The starting design was a minibinder that met its target, a diguanylate cyclase from Planktothrix agardhii, mainly through its first helix and first strand.

Target sequence: MKKSSKSLILCDIDHFKIYNDTYGHQAGDHCLKAVAQAIRDMVRRPGDMVARYGGEEFVIVLPQTDAKGAMYIAESVRENINALALPFKTDKLPNRRVPIITISLGVATAIPGVDAINIETLFSATDQALYKAKRNGRDQVKLSSFLRFQY

Starting design: MSLLRKILLLIIEVILEKDDDDDDDGDKDPVIVEVEEDGDTKTISAKLTPSILEEVKKKLKNYSVPIEVTTNGGRKYIKIIFRKKEQ

This is the structural model for those sequences.
């Protein structure tokens, strides 16, 4: 029985705690709804999953999707959210280039027959890629080198 | 380690292990999962296909959590409710 590649994407709204502190919870809820819809617009296949996790974090689950396809979806999500142009002005973030809501994303892919996969390992690899996206300046996608964590 | 994370990962695992979605043709939308907090209560609500719902319920038998299944607009939703602190 052949198994296909499977991918996870973890997303985090950049500086969302500051956004809530600045504009209040009602604005934050509106932002979460808009971001959730922008993600769902890019994740439409039966069998895919979108979940809000951790307040401002989202997970996208893509069965039968290799790294190239997952990166395409993650980048499309990032671009869709940027295109919303949700205003986010604050003096607390002087290093930001653009005064809008952005999102950071991490991607990991399990390759059938090559990776000894449990779900916790795949999730951890995805989380590490998200961390790198944030450390590298946010508003970007990073792909995990998942094979480096096998064997 | 939290029960919330364990259950979310369990749902993800079921979704990733599913190879056959032909027989779920009437369910054309992706799975949507919402996590809510209301005081001491945390809720995971998920719109699942019938085959995924059955497998999730089977795997959740080992947990002492209330599971509600409701219908909204002809679609089935699982609602998992956490009323106690997990750890």
């Amino acid at each position: 029985m052949k198994k296909s590649s499977k991918s996870l994407i973890l997303c985090d709204i950049d500086h969302f705690k500051i956004y809530n502190d600045t504009y209040g919870h009602q604005a934050g809820d509106h932002c979460l709804k808009a971001v959730a819809q922008a993600i769902r617009d890019m994740v439409r296949r039966p069998g895919d999953m979108v979940a809000r996790y951790g307040g401002e974090e989202f997970v996208i689950v893509l069965p039968q999707t290799d790294a190239k396809g997952a990166m395409y979806i993650a980048e499309s999500v990032r671009e869709n959210i940027n295109a919303l142009a949700l205003p986010f002005k604050t003096d607390k973030l002087p290093n930001r280039r653009v005064p809008i809501i952005t999102i950071s994303l991490g991607v990991a892919t399990a390759i059938p027959g090559v990776d000894a996969i449990n779900i916790e390992t795949l999730f951890s690899a995805t989380d590490q890629a998200l961390y790198k996206a944030k450390r590298n300046g946010r508003d970007q996608v990073k792909l995990s080198s998942f094979l480096r964590f096998q064997y | 380690m939290s029960l919330l994370r364990k259950i979310l990962l369990l749902i993800i695992e079921v979704i990733l292990e599913k190879d056959d979605d032909d027989d779920d043709d009437g369910d054309k939308d992706p799975v949507i999962v919402e996590v809510e907090e209301d005081g001491d209560t945390k809720t995971i609500s998920a719109k699942l296909t019938p085959s995924i719902l059955e497998e999730v319920k089977k795997k959740l038998k080992n947990y002492s959590v209330p599971i509600e299944v409701t219908t909204n607009g002809g679609r089935k939703y699982i609602k998992i409710i956490f009323r106690k602190k997990e750890q």

The helix lay across a hydrophobic surface formed by the target's Met49, Tyr53, Val59, Val61, Ile119 and Phe123. Beside it, the strand made backbone hydrogen bonds to the target's Asp48, Val50 and Arg52. All structures and effects described here were computed, with the predicted interface as the basis for comparison, and none was measured. Each trial modified the best design so far, called the parent sequence.

## Trial 1: Asp29Asn and Pro30Val

In the loop before the binder's strand, Asp29 grazed target residues 45 to 47, while Pro30 rested on the target's Arg44 and Asp48. Asp29Asn with Pro30Val left predicted affinity essentially unchanged, and the parent sequence stayed. Asn29 formed a backbone hydrogen bond with the target's Gly47, and Val30 exchanged Asp48 for Met49, to no net benefit.

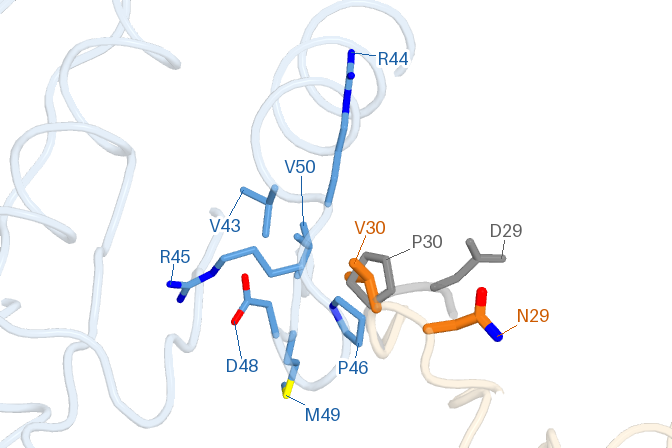
Asp29Asn and Pro30Val near the target's Arg44, Pro46, Asp48 and Met49, with old side chains gray, new ones orange and target residues blue. In every panel, a dashed line is a polar contact in that particular model; the description keeps to bonds found in a majority of the models.

## Trial 2: Ile15Val

Ile15, on the binder's helix, packed against the target's Met49 and Pro63. Ile15Val was predicted to boost binding and was carried forward. Valine kept Met49 and touched Val61 in place of Pro63, although the binder's Leu16 lost a backbone hydrogen bond to the target's Lys6. Being one carbon smaller may have let the side chain settle better onto the sheet.

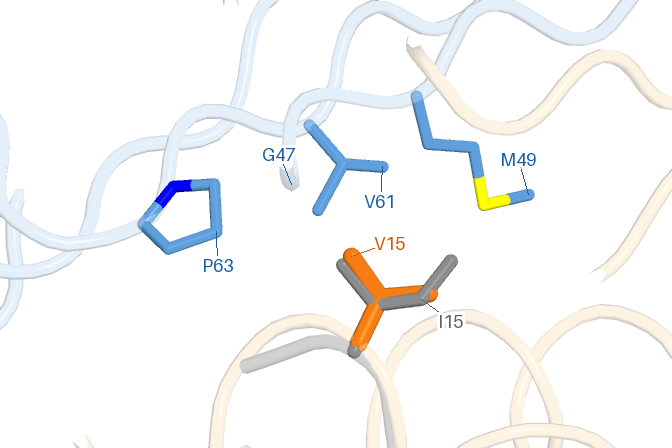
Ile15Val beside the target's Met49, Val61 and Pro63.

## Trial 3: Val35Ile

Val35, on the binder's strand, leaned on the target's Tyr53. Val35Ile was predicted to be tolerated but brought no advantage, so it was not kept. Isoleucine touched the same ring, and its extra carbon apparently added little.

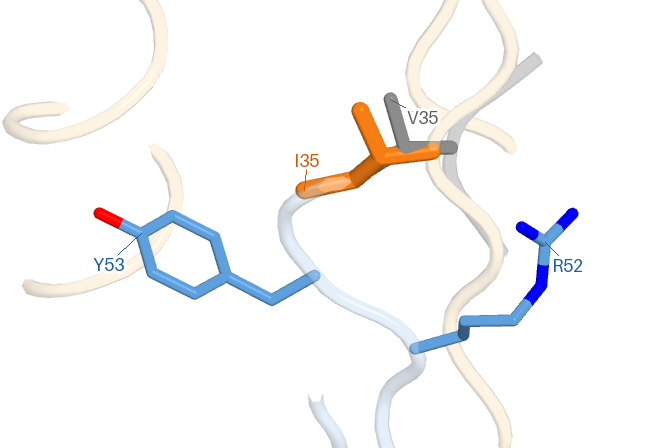
Val35Ile with the target's Arg52 and Tyr53.

## Trial 4: Val15Leu and Ile32Val

The binder's Val15 touched the target's Met49 and Val61, and its Ile32 lay against Arg40. The combination of Val15Leu and Ile32Val underperformed in silico and was dropped. Val32 still reached Arg40, but Leu15 missed Val61, and the binder's Glu13 left the target's Ile119. Leucine may have displaced the helix, though neither mutation was tested alone.

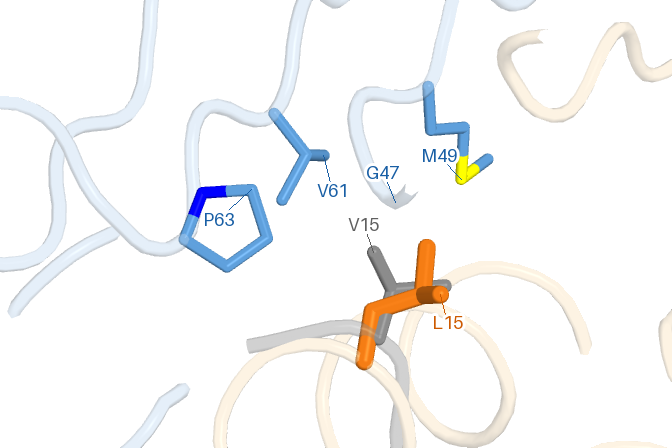
Val15Leu among the target's Met49, Val61 and Pro63.

## Trial 5: Lys28Phe and Asp29Gln

The binder's Lys28 and Asp29 only brushed the target loop around Pro46. Lys28Phe with Asp29Gln was expected neither to help nor to hurt, and was set aside. Phe28 packed on Pro46 while Gln29 stayed marginal, suggesting that a ring at this edge was worth little.

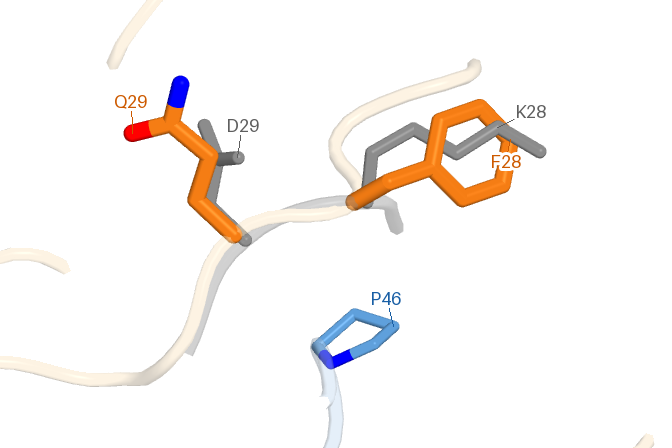
Lys28Phe and Asp29Gln next to the target's Pro46.

## Trial 6: Pro30Ile and Val31Tyr

The binder's Pro30 sat on the target's Arg44 and Asp48, and Val31 touched Met49 while pairing with the backbone of Asp48 and Val50. With Pro30Ile and Val31Tyr, predicted affinity held level and the parent sequence remained. Ile30 added the target's Arg40 and Val50, and Tyr31 added Gly47 with the pairing intact. The binder's Ile12 and Val15, however, lost Val59 and Val61 respectively, perhaps cancelling those gains.

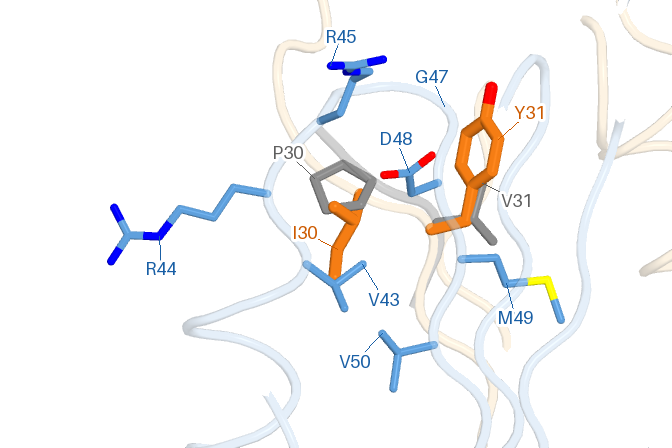
Pro30Ile and Val31Tyr along the target's Arg44, Gly47, Asp48, Met49 and Val50.

## Trial 7: Glu17Ala and Val31Ile

Glu17, on the binder's helix, scarcely reached the target's Lys6, whereas Val31 anchored the strand beside Met49. Glu17Ala and Val31Ile performed like the parent sequence in silico and were not adopted. Ala17 made no lasting contact, and Ile31 reproduced valine's packing and hydrogen bonds, as suits another branched, strand-favoring residue.

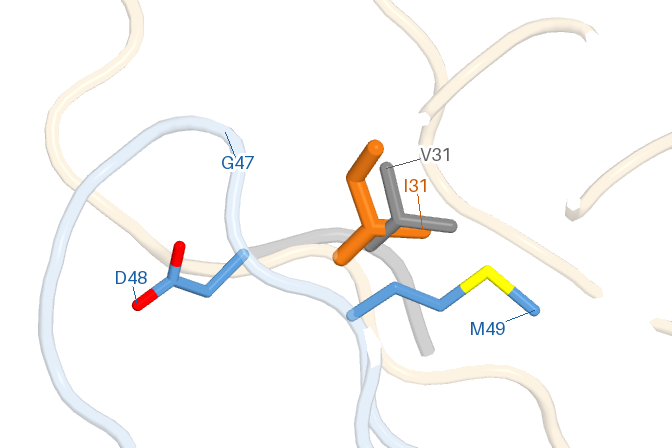
Val31Ile with the target's Gly47, Asp48 and Met49.

## Trial 8: Asp20Glu

The binder's loop residue Asp20 hydrogen-bonded to the target's Gln64. Asp20Glu made no real difference to predicted binding and was not retained. The longer glutamate merely skimmed the target's Met1 and Gln64, so the bond was probably dispensable.

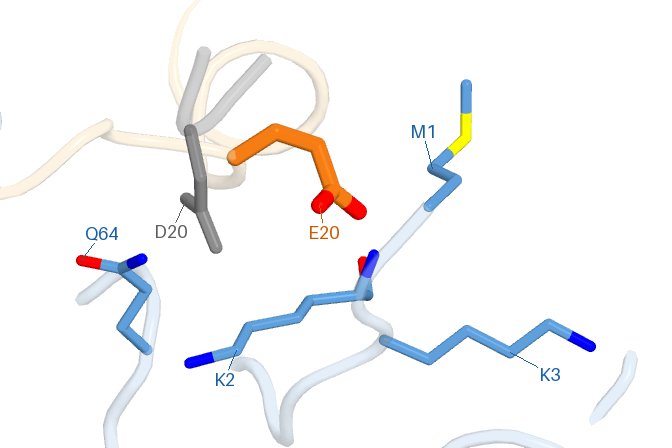
Asp20Glu near the target's Met1, Lys2 and Gln64.

## Trial 9: Ile11Ser and Val31Ile

Ile11 on the binder's helix and Val31 on its strand both packed against the target's Met49. Ile11Ser with Val31Ile was predicted to diminish binding sharply, and the pair was discarded. Ser11 hardly touched Met49, the binder's Ile12 lost it too, and Ile31 had no stable contact with the target. Since Ile31 had been tolerated in trial 7, the likelier cause was the small, polar serine, which could not cover the methionine.

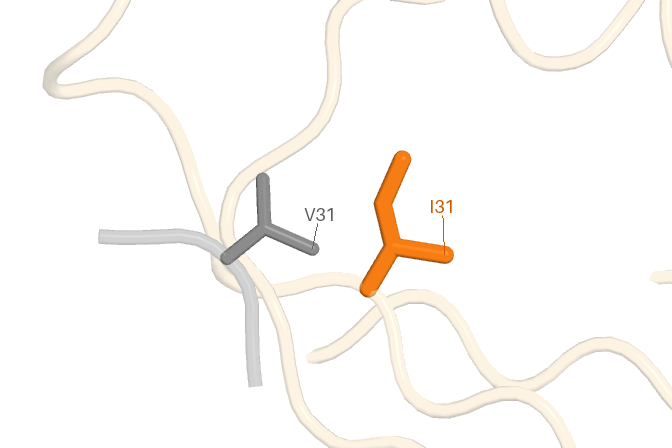
Val31Ile, with the old binder laid onto the new pose and no target residue close enough to draw.

## Trial 10: Leu16Trp

The binder's Leu16 lay against the target's Lys6 and Val61. Predicted affinity decreased with Leu16Trp, so leucine stayed. Tryptophan kept both partners, added Ser7, Ile119 and Leu122, and made a backbone hydrogen bond to Lys6, but the binder's Val15 came off Val61. The bulky ring may have won its contacts at the expense of the helix's fit.

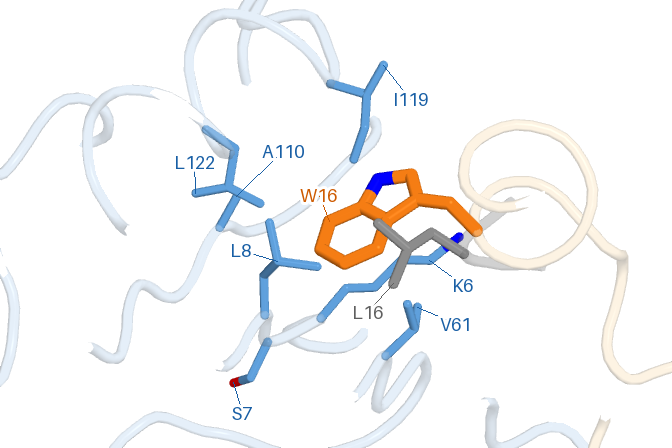
Leu16Trp amid the target's Lys6, Ser7, Val61, Ile119 and Leu122.

## Trial 11: Ile11Glu and Glu34Asp

The binder's Ile11 covered the target's Met49, and in this parent sequence Glu34 only grazed Arg40 and Arg52. Ile11Glu with Glu34Asp was predicted to be severely damaging and was rejected. No reliable binding arrangement emerged, so new contacts could not be read. A charge against Met49 was the plausible cause, echoing the serine result, though Asp34 may have contributed.

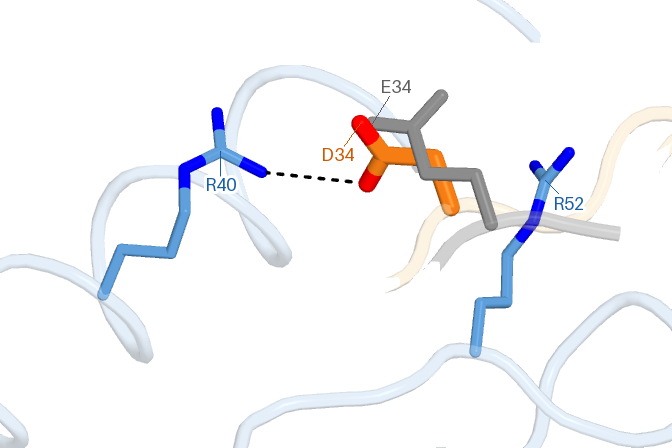
Glu34Asp with the target's Arg40 and Arg52.

## Trial 12: Glu13Gln and Val15Ile

On the binder's helix, Glu13 rested on the target's Ile119, and Val15 on Met49 and Val61. Together, Glu13Gln and Val15Ile were expected to hurt, and neither was kept. Gln13 held Ile119, but Ile15 swung back from Val61 to Pro63, and the binder's Val33 lost its backbone bond to the target's Arg52. Given trial 2, the return to isoleucine probably explained the decline.

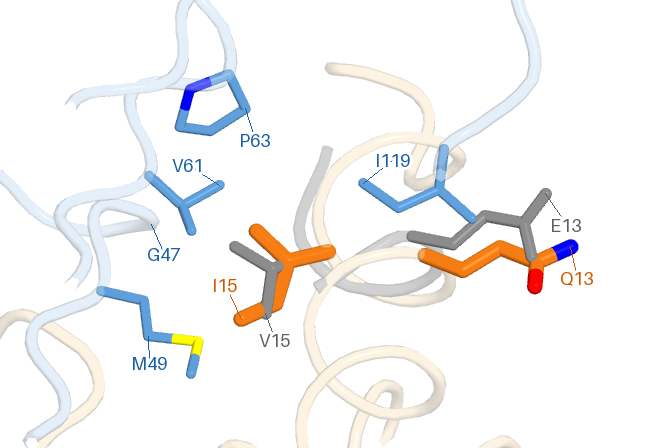
Glu13Gln and Val15Ile with the target's Met49, Val61, Pro63 and Ile119.

## Trial 13: Asp29Gly and Ser45Glu

The binder's Asp29 lightly touched the target's Arg45 and Pro46, while Ser45, on the binder's second strand, had no regular partner. Asp29Gly with Ser45Glu was predicted to be neutral, leaving the parent sequence in place. Gly29 barely met the target loop and Glu45 stayed clear, consistent with both being peripheral.

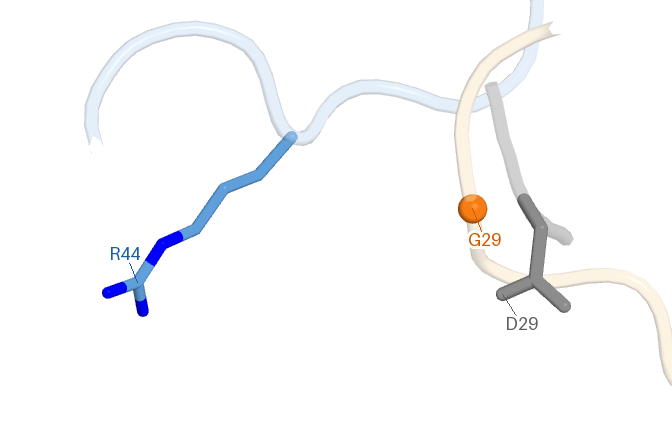
Asp29Gly near the target's Arg44.

## Trial 14: Leu8Asp and Glu13Val

The binder's Leu8 packed on the target's Tyr53, and Glu13 on Ile119. Leu8Asp with Glu13Val underperformed drastically in silico and was abandoned. The complex could not be modelled with confidence. Burying aspartate on a hydrophobic surface would be costly, but valine is also a poor helix former, and the effects were not separated.

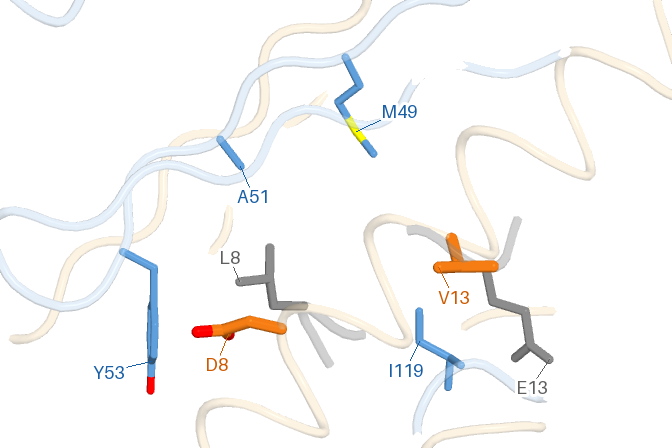
Leu8Asp and Glu13Val with the target's Met49, Ala51, Tyr53 and Ile119.

## Trial 15: Leu4Thr and Asp29Arg

Leu4, early in the binder's helix, made no persistent target contact, and Asp29 skirted the target's Arg45 and Pro46. Predicted affinity increased with Leu4Thr and Asp29Arg, and both entered the parent sequence. Thr4 remained off the interface, Arg29 barely reached Pro46, and the binder's Ile12 lost the target's Val59. The contacts did not explain the gain.

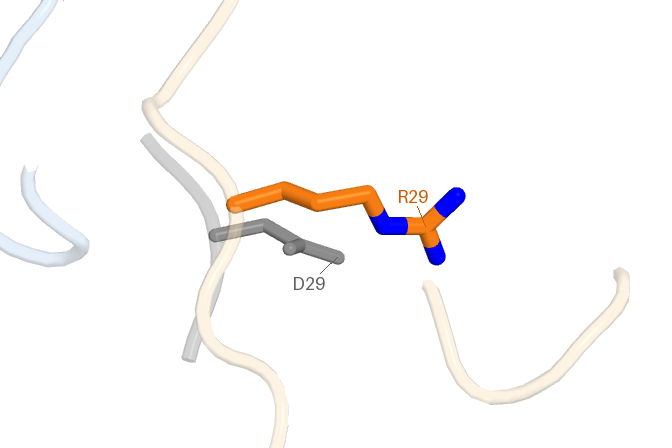
Asp29Arg, with no target residue close enough to draw.

## Trial 16: Leu8Phe and Ile32Tyr

The binder's Leu8 packed only on the target's Tyr53, and Ile32 only on Arg40. Leu8Phe with Ile32Tyr outperformed the parent sequence in silico and replaced it. Phe8 spanned the target's Met49, Ala51, Tyr53 and Val59, while Tyr32 added Val50 to Arg40. The rings probably filled space the aliphatic residues had left open, although the credit could not be divided.

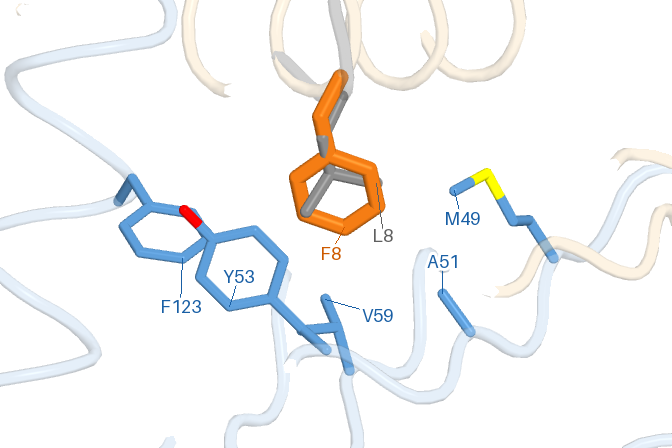
Leu8Phe against the target's Met49, Ala51, Tyr53 and Val59.

## Trial 17: Lys18Arg

Lys18, just beyond the binder's helix, made glancing contact with the target's Gln64. Lys18Arg left predicted binding about where it was and was passed over. Arginine was equally marginal, and the loss of a salt bridge between the binder's Asp19 and the target's Lys2 seemed to matter little.

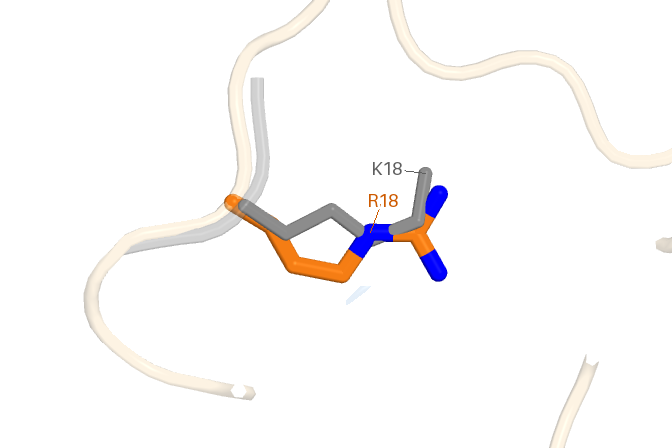
Lys18Arg, with no target residue near enough to be shown.

## Trial 18: Val15Tyr and Asp22Trp

The binder's Val15 sat on the target's Met49 and Val61, while the loop residue Asp22 had no consistent contact. Val15Tyr with Asp22Trp was expected to hurt greatly and was not kept. Trp22 stayed away from the target. Tyr15 hydrogen-bonded to the backbone of the target's Gly47 and Asp48 and touched Met49 and Pro63, but the binder's Phe8, Ile11 and Ile12 all lost Met49. The large ring probably levered the helix off that residue.

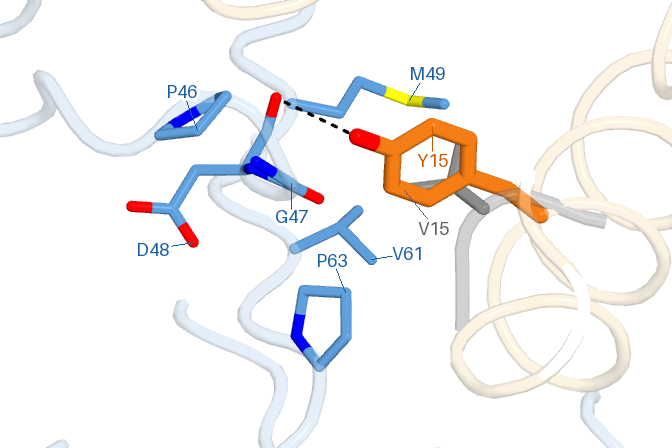
Val15Tyr with the target's Gly47, Asp48, Met49, Val61 and Pro63.

## Trial 19: Phe8Leu and Leu16Val

The binder's Phe8 covered the target's Met49, Ala51, Tyr53 and Val59, and Leu16 touched Lys6 and Val61. Phe8Leu with Leu16Val was predicted to diminish binding, so the parent sequence stood. Leu8 kept only Tyr53 and Val16 only Lys6, while the binder's Leu9 lost Ile119 and Val15 lost Val61. Shrinking both side chains likely left the helix underpacked.

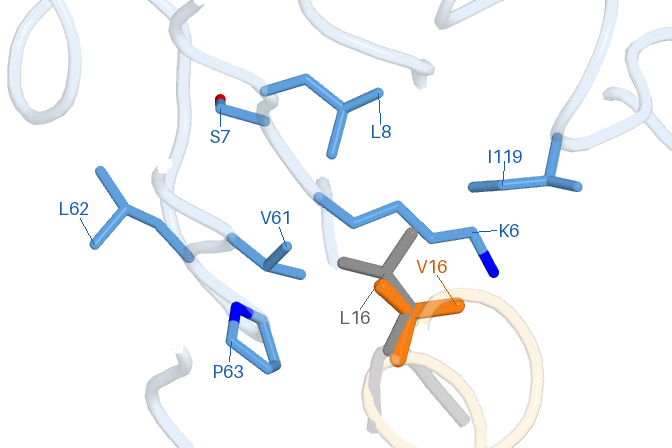
Leu16Val near the target's Lys6, Val61 and Ile119.

## The resulting design

The best design came from trial 16 and carried Leu4Thr, Leu8Phe, Ile15Val, Asp29Arg and Ile32Tyr. It far outperformed the start in silico, with a confidently modelled interface.

Final design: MSLTRKIFLLIIEVVLEKDDDDDDDGDKRPVYVEVEEDGDTKTISAKLTPSILEEVKKKLKNYSVPIEVTTNGGRKYIKIIFRKKEQ

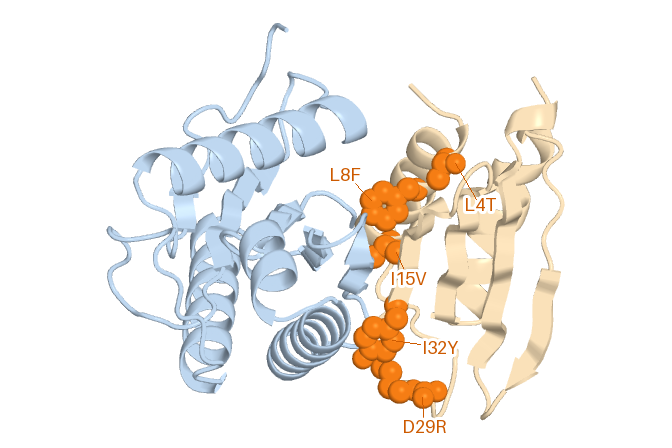
The final complex, with the target pale blue, the binder pale orange and side chains that differ from the start as orange spheres.

The predictions favored a hydrophobic helix face fitted closely around the target's Met49. On the binder, that meant phenylalanine at 8 reaching toward Tyr53, isoleucine at 11 and 12, a small valine at 15, and a medium-sized leucine at 16 against Val61. The binder's Leu9 and Ile12, never varied, covered the target's Ile119 and Phe123. Alongside, binder residues 31, 33 and 35 paired through their backbones with the target's Asp48, Val50 and Arg52, with hydrophobic side chains throughout and Tyr32 lying on Arg40 and Val50.

The predictions disfavored designs with polar or charged residues at binder positions 8 or 11, anything tried that was larger than valine at 15, or tryptophan or valine at 16. The binder's loops were mostly permissive, and extra contacts brought no predicted benefit when the helix lost its hold on the target's Met49 or Val61.